Redesigning a minibinder against a Sphingobacterium IPExxxVDY family protein

The target is an IPExxxVDY family protein from Sphingobacterium, possibly a single domain of it.

Target sequence: MNNYKIFCLDNSELAQYEAYSKGYRSDIYVLLNGEYYHLYFYNIIRLRQDFDCEFKDYGYFSVEPNLILVKEVKLDFIEKTVQMLISDSYFDRIRPVQIPSHHVEQLQDLI

Starting binder sequence: RRRRRRRRARDRDDLREYLRELEDQLDATKTAIRMLKDILEEDEDDEEAIEMLEELKANYKIIKRQYHAGKDILRNS

A model of the two together, with the target as the first chain:
Amino acid sequence: MNNYKIFCLDNSELAQYEAYSKGYRSDIYVLLNGEYYHLYFYNIIRLRQDFDCEFKDYGYFSVEPNLILVKEVKLDFIEKTVQMLISDSYFDRIRPVQIPSHHVEQLQDLI
Amino acid sequence: RRRRRRRRARDRDDLREYLRELEDQLDATKTAIRMLKDILEEDEDDEEAIEMLEELKANYKIIKRQYHAGKDILRNS
């Protein structure tokens, strides 16, 4: 049974535009089976920028398990991708996070 | 002597933890490569995706070499 909800910390039009423009969003949380999972969304251009920077500095790039690559960092792509990740049992392979209770109150439904 | 044994046991435990971290990074890199290949199936001419795919493959090889080197150290200790 896959009862889930997707949350964010800022669902304003400005935050959506900034995420799309920057190609990066780190305030997405998935509630699945009573556990919260924190996801980091990247488009390809932004991932490459961060990769090149770290690779130059350290000789490799540390890919976090919760790094999610999408074509565009937009709400509909995020929703579709989370649904696909659930169907692929992706969340069985990453660790849930603990969110302080005051941050839980700040979470907004992504819809 | 006793301190040396405790230090040696801790060093092996540290190496095992490092190897688990490398395994997690290898798995995460493979997942990112798969996501990128899925994007390329819908847009085969995305030059940024093609270049990023080659970079992720190179990164995977680097991490895999580190993993095998660490496994060899553990096996010989």

All structures here are predicted, and every effect on binding is judged from those predictions rather than measured.

1. What does A32L, in the binder's first helix, do to the starting design? The mutant ranks better. Alanine only grazes the target's L69, whereas leucine settles against L47, V63, L67 and L69. The longer nonpolar side chain appears to fill a hydrophobic hollow that a methyl group leaves mostly empty. This mutant becomes the running best.

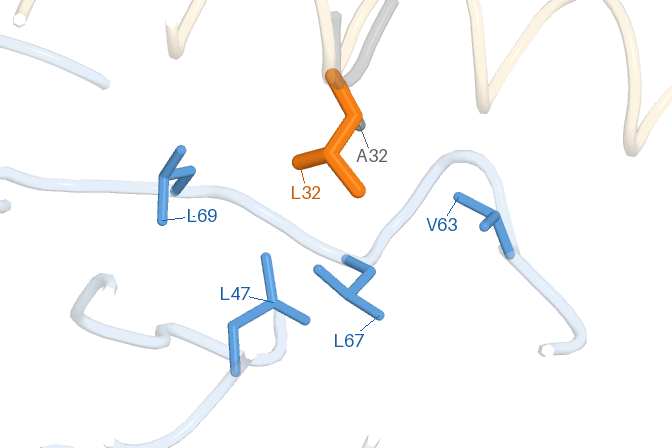
A32L beside target L47, V63, L67 and L69, with the old side chain gray, the new one orange and target residues blue. These views use one predicted model apiece and draw its polar contacts as dashes; the description keeps to bonds found in a majority of the models.

2. What happens when I39M in the first helix is paired with E55L in the second? The pair ranks far better, and both edits are carried forward. Methionine keeps isoleucine's contacts with target I44 and L69 and adds K71. Leucine gives up glutamate's salt bridge to target R48 but lies against R48 and F51, and it removes a negative charge from beside target D52. That relief may help, though neither edit is tested alone.

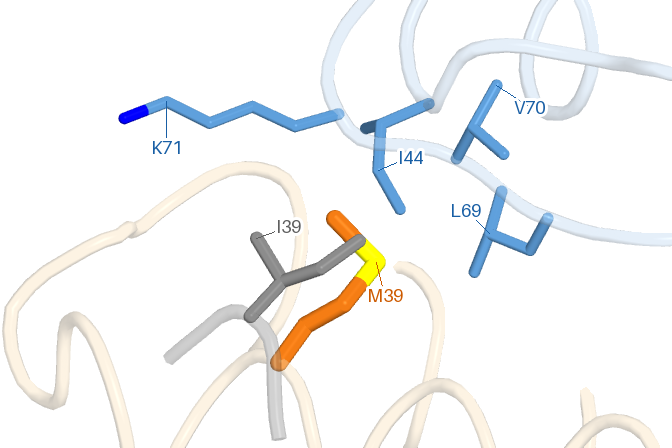
I39M with target I44, L69, V70 and K71.

3. How does the first helix respond to L36G? This mutant ranks far worse and is dropped. Leucine rests on target I44 and L69, while glycine scarcely reaches L69, and binder L56 also loses target F51. Removing the side chain probably leaves a gap in the hydrophobic interface, and glycine's flexibility may loosen the helix.

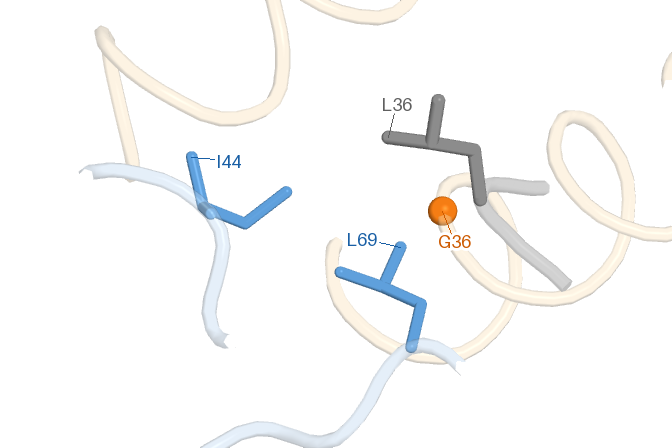
L36G with target I44 and L69.

4. How do A28V in the first helix and E48T in the second fare together? They rank far worse, with no reliable bound structure predicted, so neither is kept. In the running best, A28 sits against target V63, and E48 lies along target I44, I45 and R48, forming a salt bridge with the arginine. Crowding by valine or loss of that bridge could matter, but there are no new contacts to tell us.

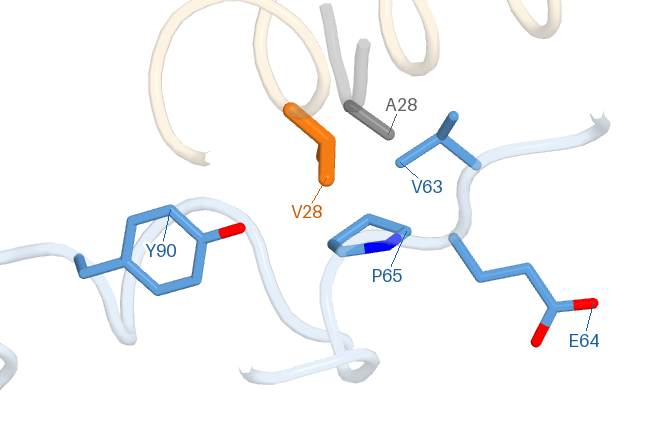
A28V with target V63, E64, P65 and Y90.

5. What about L36Y with E48A? Far worse is how this pair ranks, and the running best stands. The prediction cannot place the binder with confidence. Tyrosine brings a large ring and a hydroxyl to where leucine meets target I44 and L69, while alanine lacks glutamate's charge and reach toward target R48. Either edit could be responsible.

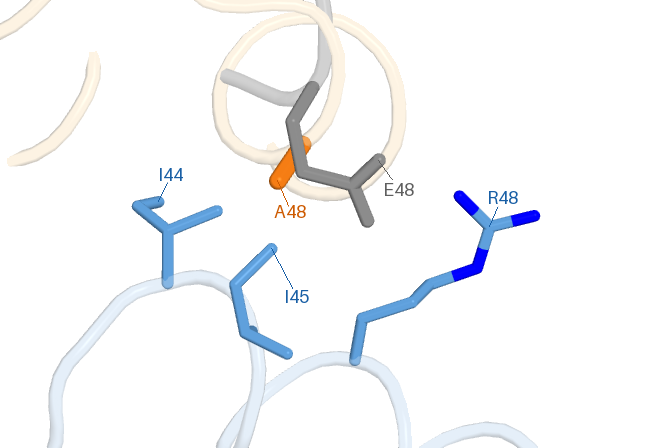
E48A, laid onto the earlier design's pose, with target I44, I45 and R48.

6. Suppose the second helix takes two aromatic side chains, through M52W and L56F. Where does the mutant land? It ranks far worse, yields no trustworthy complex and is set aside. Binder M52 normally nestles among target L47, R48 and F51, with L56 also touching F51. Rigid rings may be too bulky here, although the two effects cannot be separated.

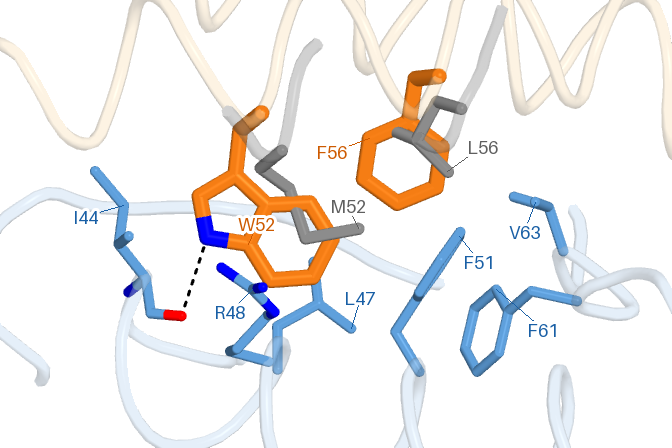
M52W and L56F with target I44, L47, R48, F51, F61 and V63.

7. What follows from R2P, in the binder's N-terminal tail, together with L56M in the second helix? The mutant ranks better and takes over as the running best. Neither residue at position 2 holds a steady contact, and methionine meets target F51 as leucine does. Target I44 gains binder M52 but loses L36 and M39. Flexible methionine may let the helices settle differently, but the contacts do not clearly explain the gain.

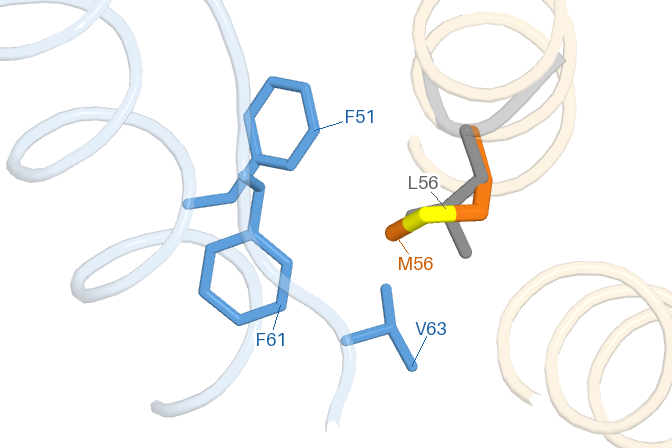
L56M with target F51, F61 and V63.

8. Does combining D24V in the first helix with E48T change the ranking? The mutant ranks about the same and is not adopted. Valine trades aspartate's salt bridge with target R95 for contact with P65. Threonine touches target I44 and I45, as glutamate does in the running best, whose E48 no longer bridges to R48. Binder A49 picks up target I44, and M56 picks up F61. Losses and gains may simply balance.

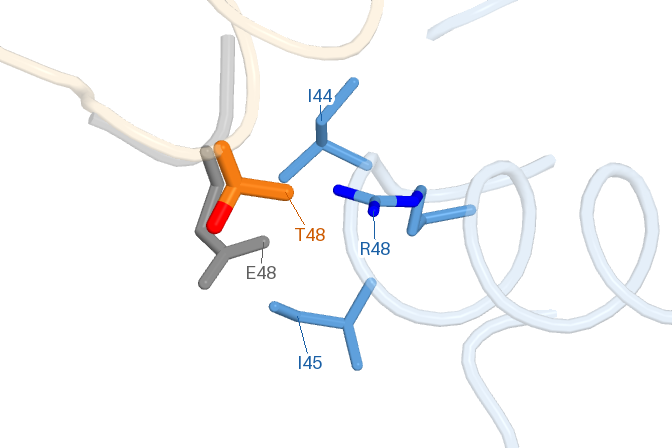
E48T with target I44, I45 and R48.

9. What is the effect of N59L, in the second helix? It ranks far worse, so asparagine stays. The asparagine lies against target F51 and F61 and hydrogen-bonds to the backbone of F61. Leucine cannot make that bond and only brushes F61 and V63. Binder L32, I62 and I63 also lose target L67, F55 and Y60, respectively, which suggests that the hydrogen bond helps seat the whole binder.

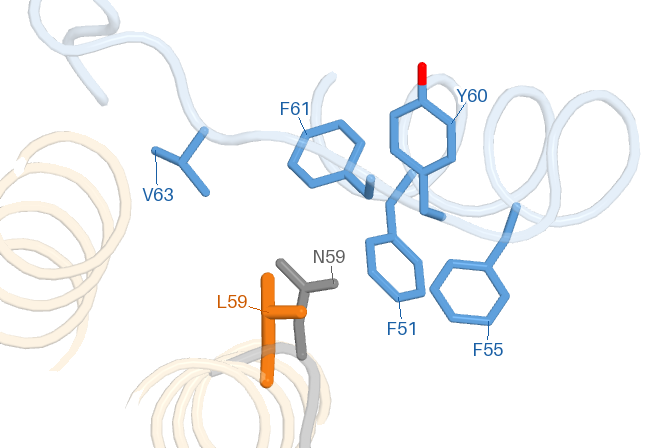
N59L with target F51, F55, Y60, F61 and V63.

10. How does the first helix do with Q25R and L32Y? Together they rank worse and are discarded. Arginine retains glutamine's hydrogen bond to target S62, touches V63 and adds a salt bridge to E64. Tyrosine hydrogen-bonds to target Y42 and the L67 backbone and still meets L47 and V63, but gives up leucine's packing against L67 and L69. The added polar bonds may not repay the lost hydrophobic fit, though arginine could share the blame.

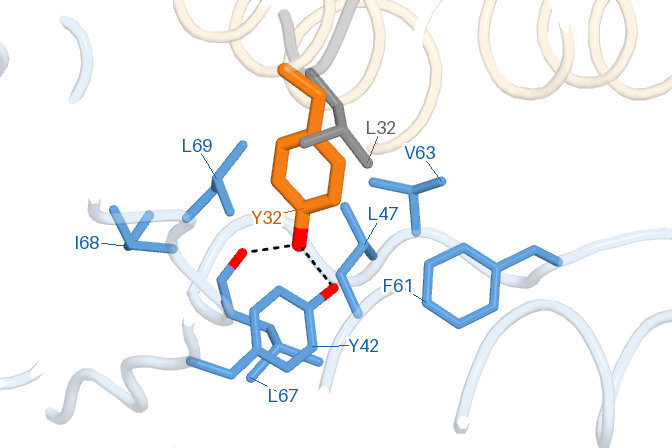
L32Y with target Y42, L47, F61, V63, L67, I68 and L69.

11. Where do E51K and L55F, both in the second helix, leave the design? They leave it ranking worse, and the running best is unchanged. Lysine replaces glutamate's salt bridge to target R48 with a nearby like charge. Phenylalanine touches target R48 and F51, just as leucine does. Charge repulsion is the most visible explanation, but the ring may carry its own cost.

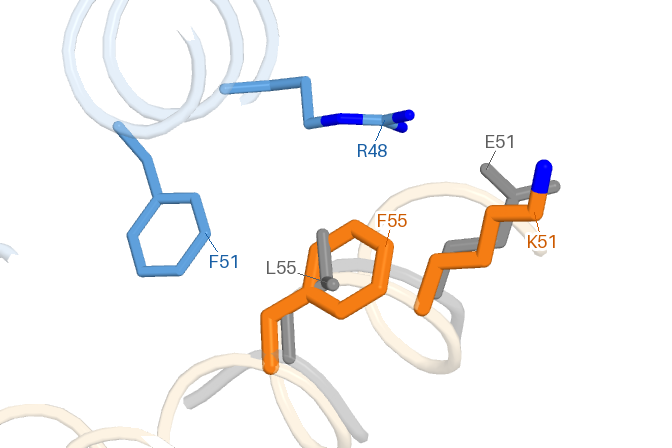
L55F and E51K with target R48 and F51.

12. And if L55F is paired with M52Q instead? This combination ranks far worse and is not kept. No convincing bound arrangement emerges. In the running best, M52 contacts target I44, L47, R48 and F51, and L55 shares the last two. Glutamine is close to methionine in length, but its polar amide probably suits this greasy surface poorly. Phenylalanine's part remains unresolved.

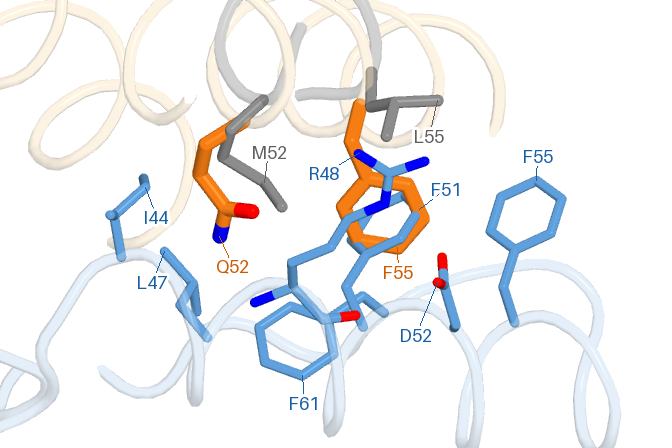
M52Q and L55F, laid onto the earlier design's pose, with target I44, L47, R48, F51, D52, F55 and F61.

13. What comes of R1K in the tail with L55N? The result ranks worse, and both edits are left behind. Position 1 has no lasting contact with the target before or after. Asparagine still touches target F51 but loses leucine's contact with R48. The likelier cause is therefore position 55, where a polar amide would cover the aromatic ring and the arginine's hydrocarbon stem less well.

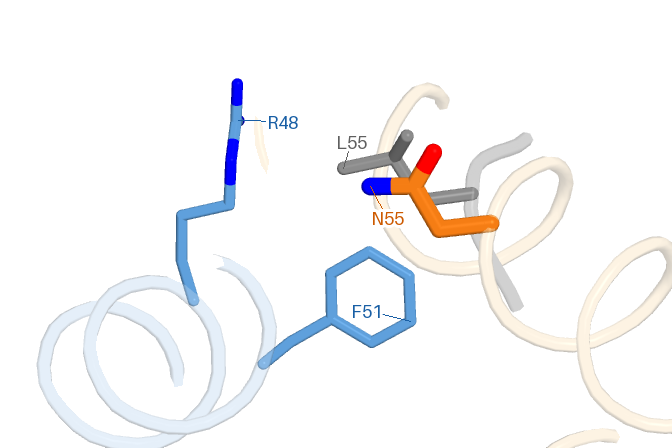
L55N with target R48 and F51.

14. How does the tail edit R5Q fare alongside N59A? The mutant ranks far worse, has no dependable predicted complex and is dropped. Binder R5 has no steady partner on the target, whereas N59 contacts target F51 and F61. Alanine, like leucine in mutant 9, cannot hydrogen-bond to the F61 backbone, so losing that bond plausibly explains both results.

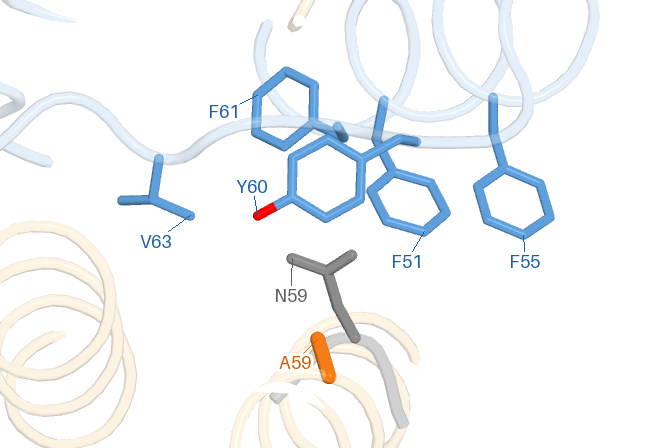
N59A with target F51, F55, Y60, F61 and V63.

15. What if each helix gets a smaller side chain, through L36V and A49G? The design ranks worse, so the running best stays. Leucine rests on target L69, but valine only skims I44 and L69. At position 49, alanine and glycine alike hardly reach target I44. Binder M35 loses target I68 and M52 loses F51, despite new contacts elsewhere. As in mutant 3, shortening position 36 probably loosens the packing, and glycine may add to the damage.

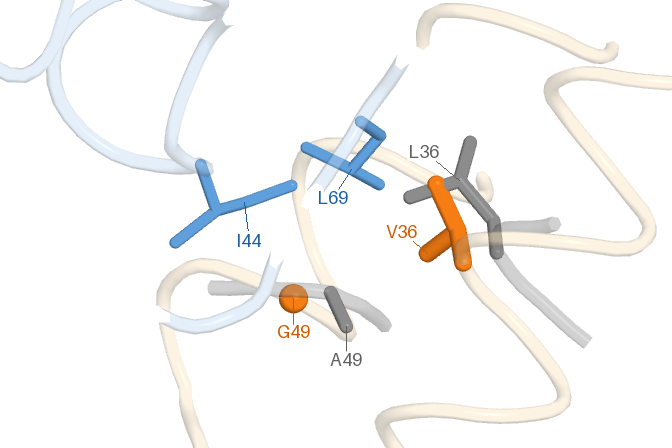
L36V and A49G with target I44 and L69.

16. What does A28V do when its partner is the tail edit R5A? The pair ranks worse and is not carried forward. Position 5 stays without a steady target contact. Valine meets target V63 and P65, as alanine does, and binder Q25 gains a hydrogen bond to the V63 backbone. These contacts do not account for the decline.

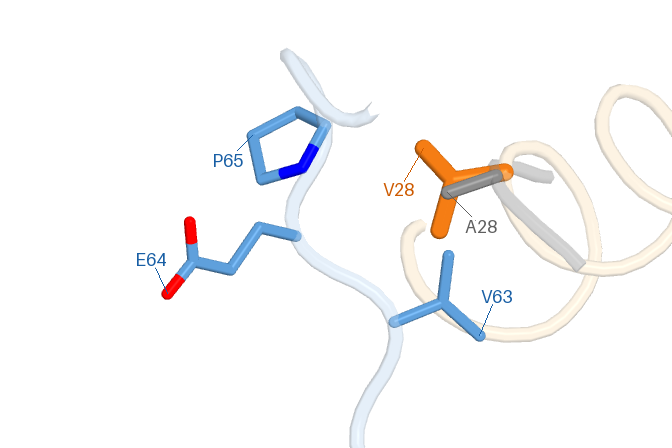
A28V with target V63, E64 and P65.

17. Is the outcome any different with R3A and A28V? No, this mutant also ranks worse and is set aside. Position 3 makes no steady contact either way. Valine again sits against target V63 and P65, and Q25 again bonds to the V63 backbone. Since mutants 4, 16 and 17 all share A28V, valine is the likely liability, perhaps because its branched side chain fits tightly here and favors helices less than alanine.

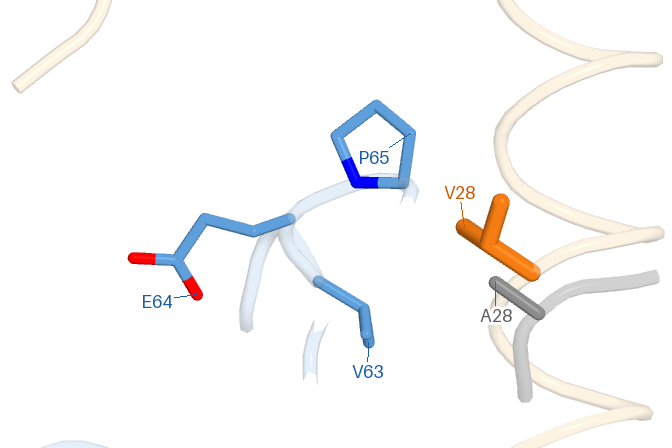
A28V, from the mutant with R3A, beside target V63, E64 and P65.

18. What does Q25N achieve by itself in the first helix? It ranks about level with the running best, which is retained. The shorter amide preserves glutamine's hydrogen bond and contact with target S62, and adds both packing against V63 and a bond to its backbone. Either amide seems to serve, with no clear return on the extra contacts.

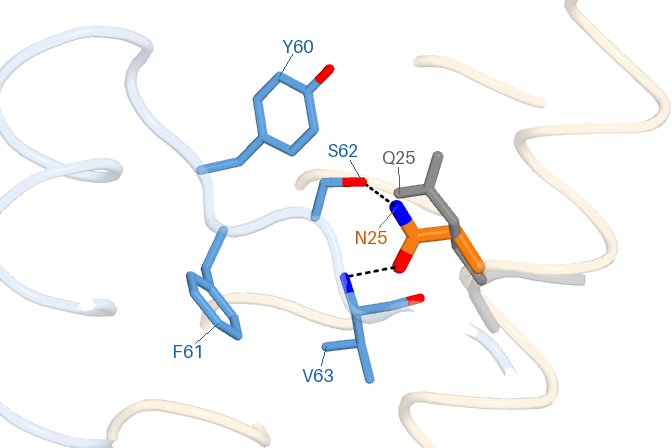
Q25N with target Y60, F61, S62 and V63.

19. How does A28S combine with N59L? The two rank far worse, and neither is adopted. Serine keeps alanine's contacts with target V63 and P65 and hydrogen-bonds to the V63 backbone. Leucine touches target F61 but loses F51 and the backbone bond. Binder L32, I62 and I63 shed the same contacts as in mutant 9, so N59L is probably the main cause, and serine does not rescue it.

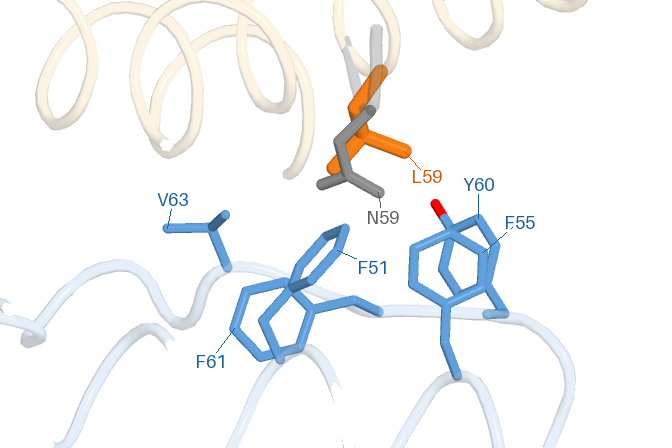
N59L with target F51, F55, Y60, F61 and V63.

The best design overall is mutant 7, which carries R2P, A32L, I39M, E55L and L56M. It ranks far better than the starting design, and its interface is predicted with confidence.

Final binder sequence: RPRRRRRRARDRDDLREYLRELEDQLDATKTLIRMLKDMLEEDEDDEEAIEMLELMKANYKIIKRQYHAGKDILRNS

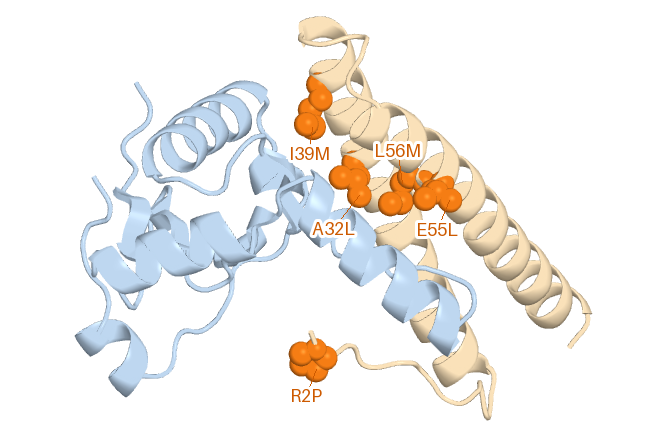
The final complex, with the target pale blue, the binder pale orange and side chains that differ from the start as orange spheres.

The predictions favor a binder that covers this target's hydrophobic surface with medium-sized aliphatic side chains. On the first helix, L32 fills the space among target L47, V63, L67 and L69, while M35, L36 and M39 gather around L69. On the second, M52, L55 and M56 surround target F51, with M52 also reaching I44, L47 and R48. Binder I62 and I63 extend the interface to target F55 and Y60.

Among polar residues, the predictions most clearly favor asparagine at binder position 59, bonded to the backbone of target F61. They also support glutamate at 51 opposite target R48, an amide at 25 beside target S62, and a small alanine at 28. Positions 24 and 48 tolerate valine and threonine together.

The changes predicted to be least welcome are replacing N59 with a nonpolar residue and shrinking L36. Judging from paired edits, it also seems best to avoid aromatic rings at 32, 36, 52, 55 and 56, polar side chains at 52 and 55, valine at 28, and a positive charge at 51.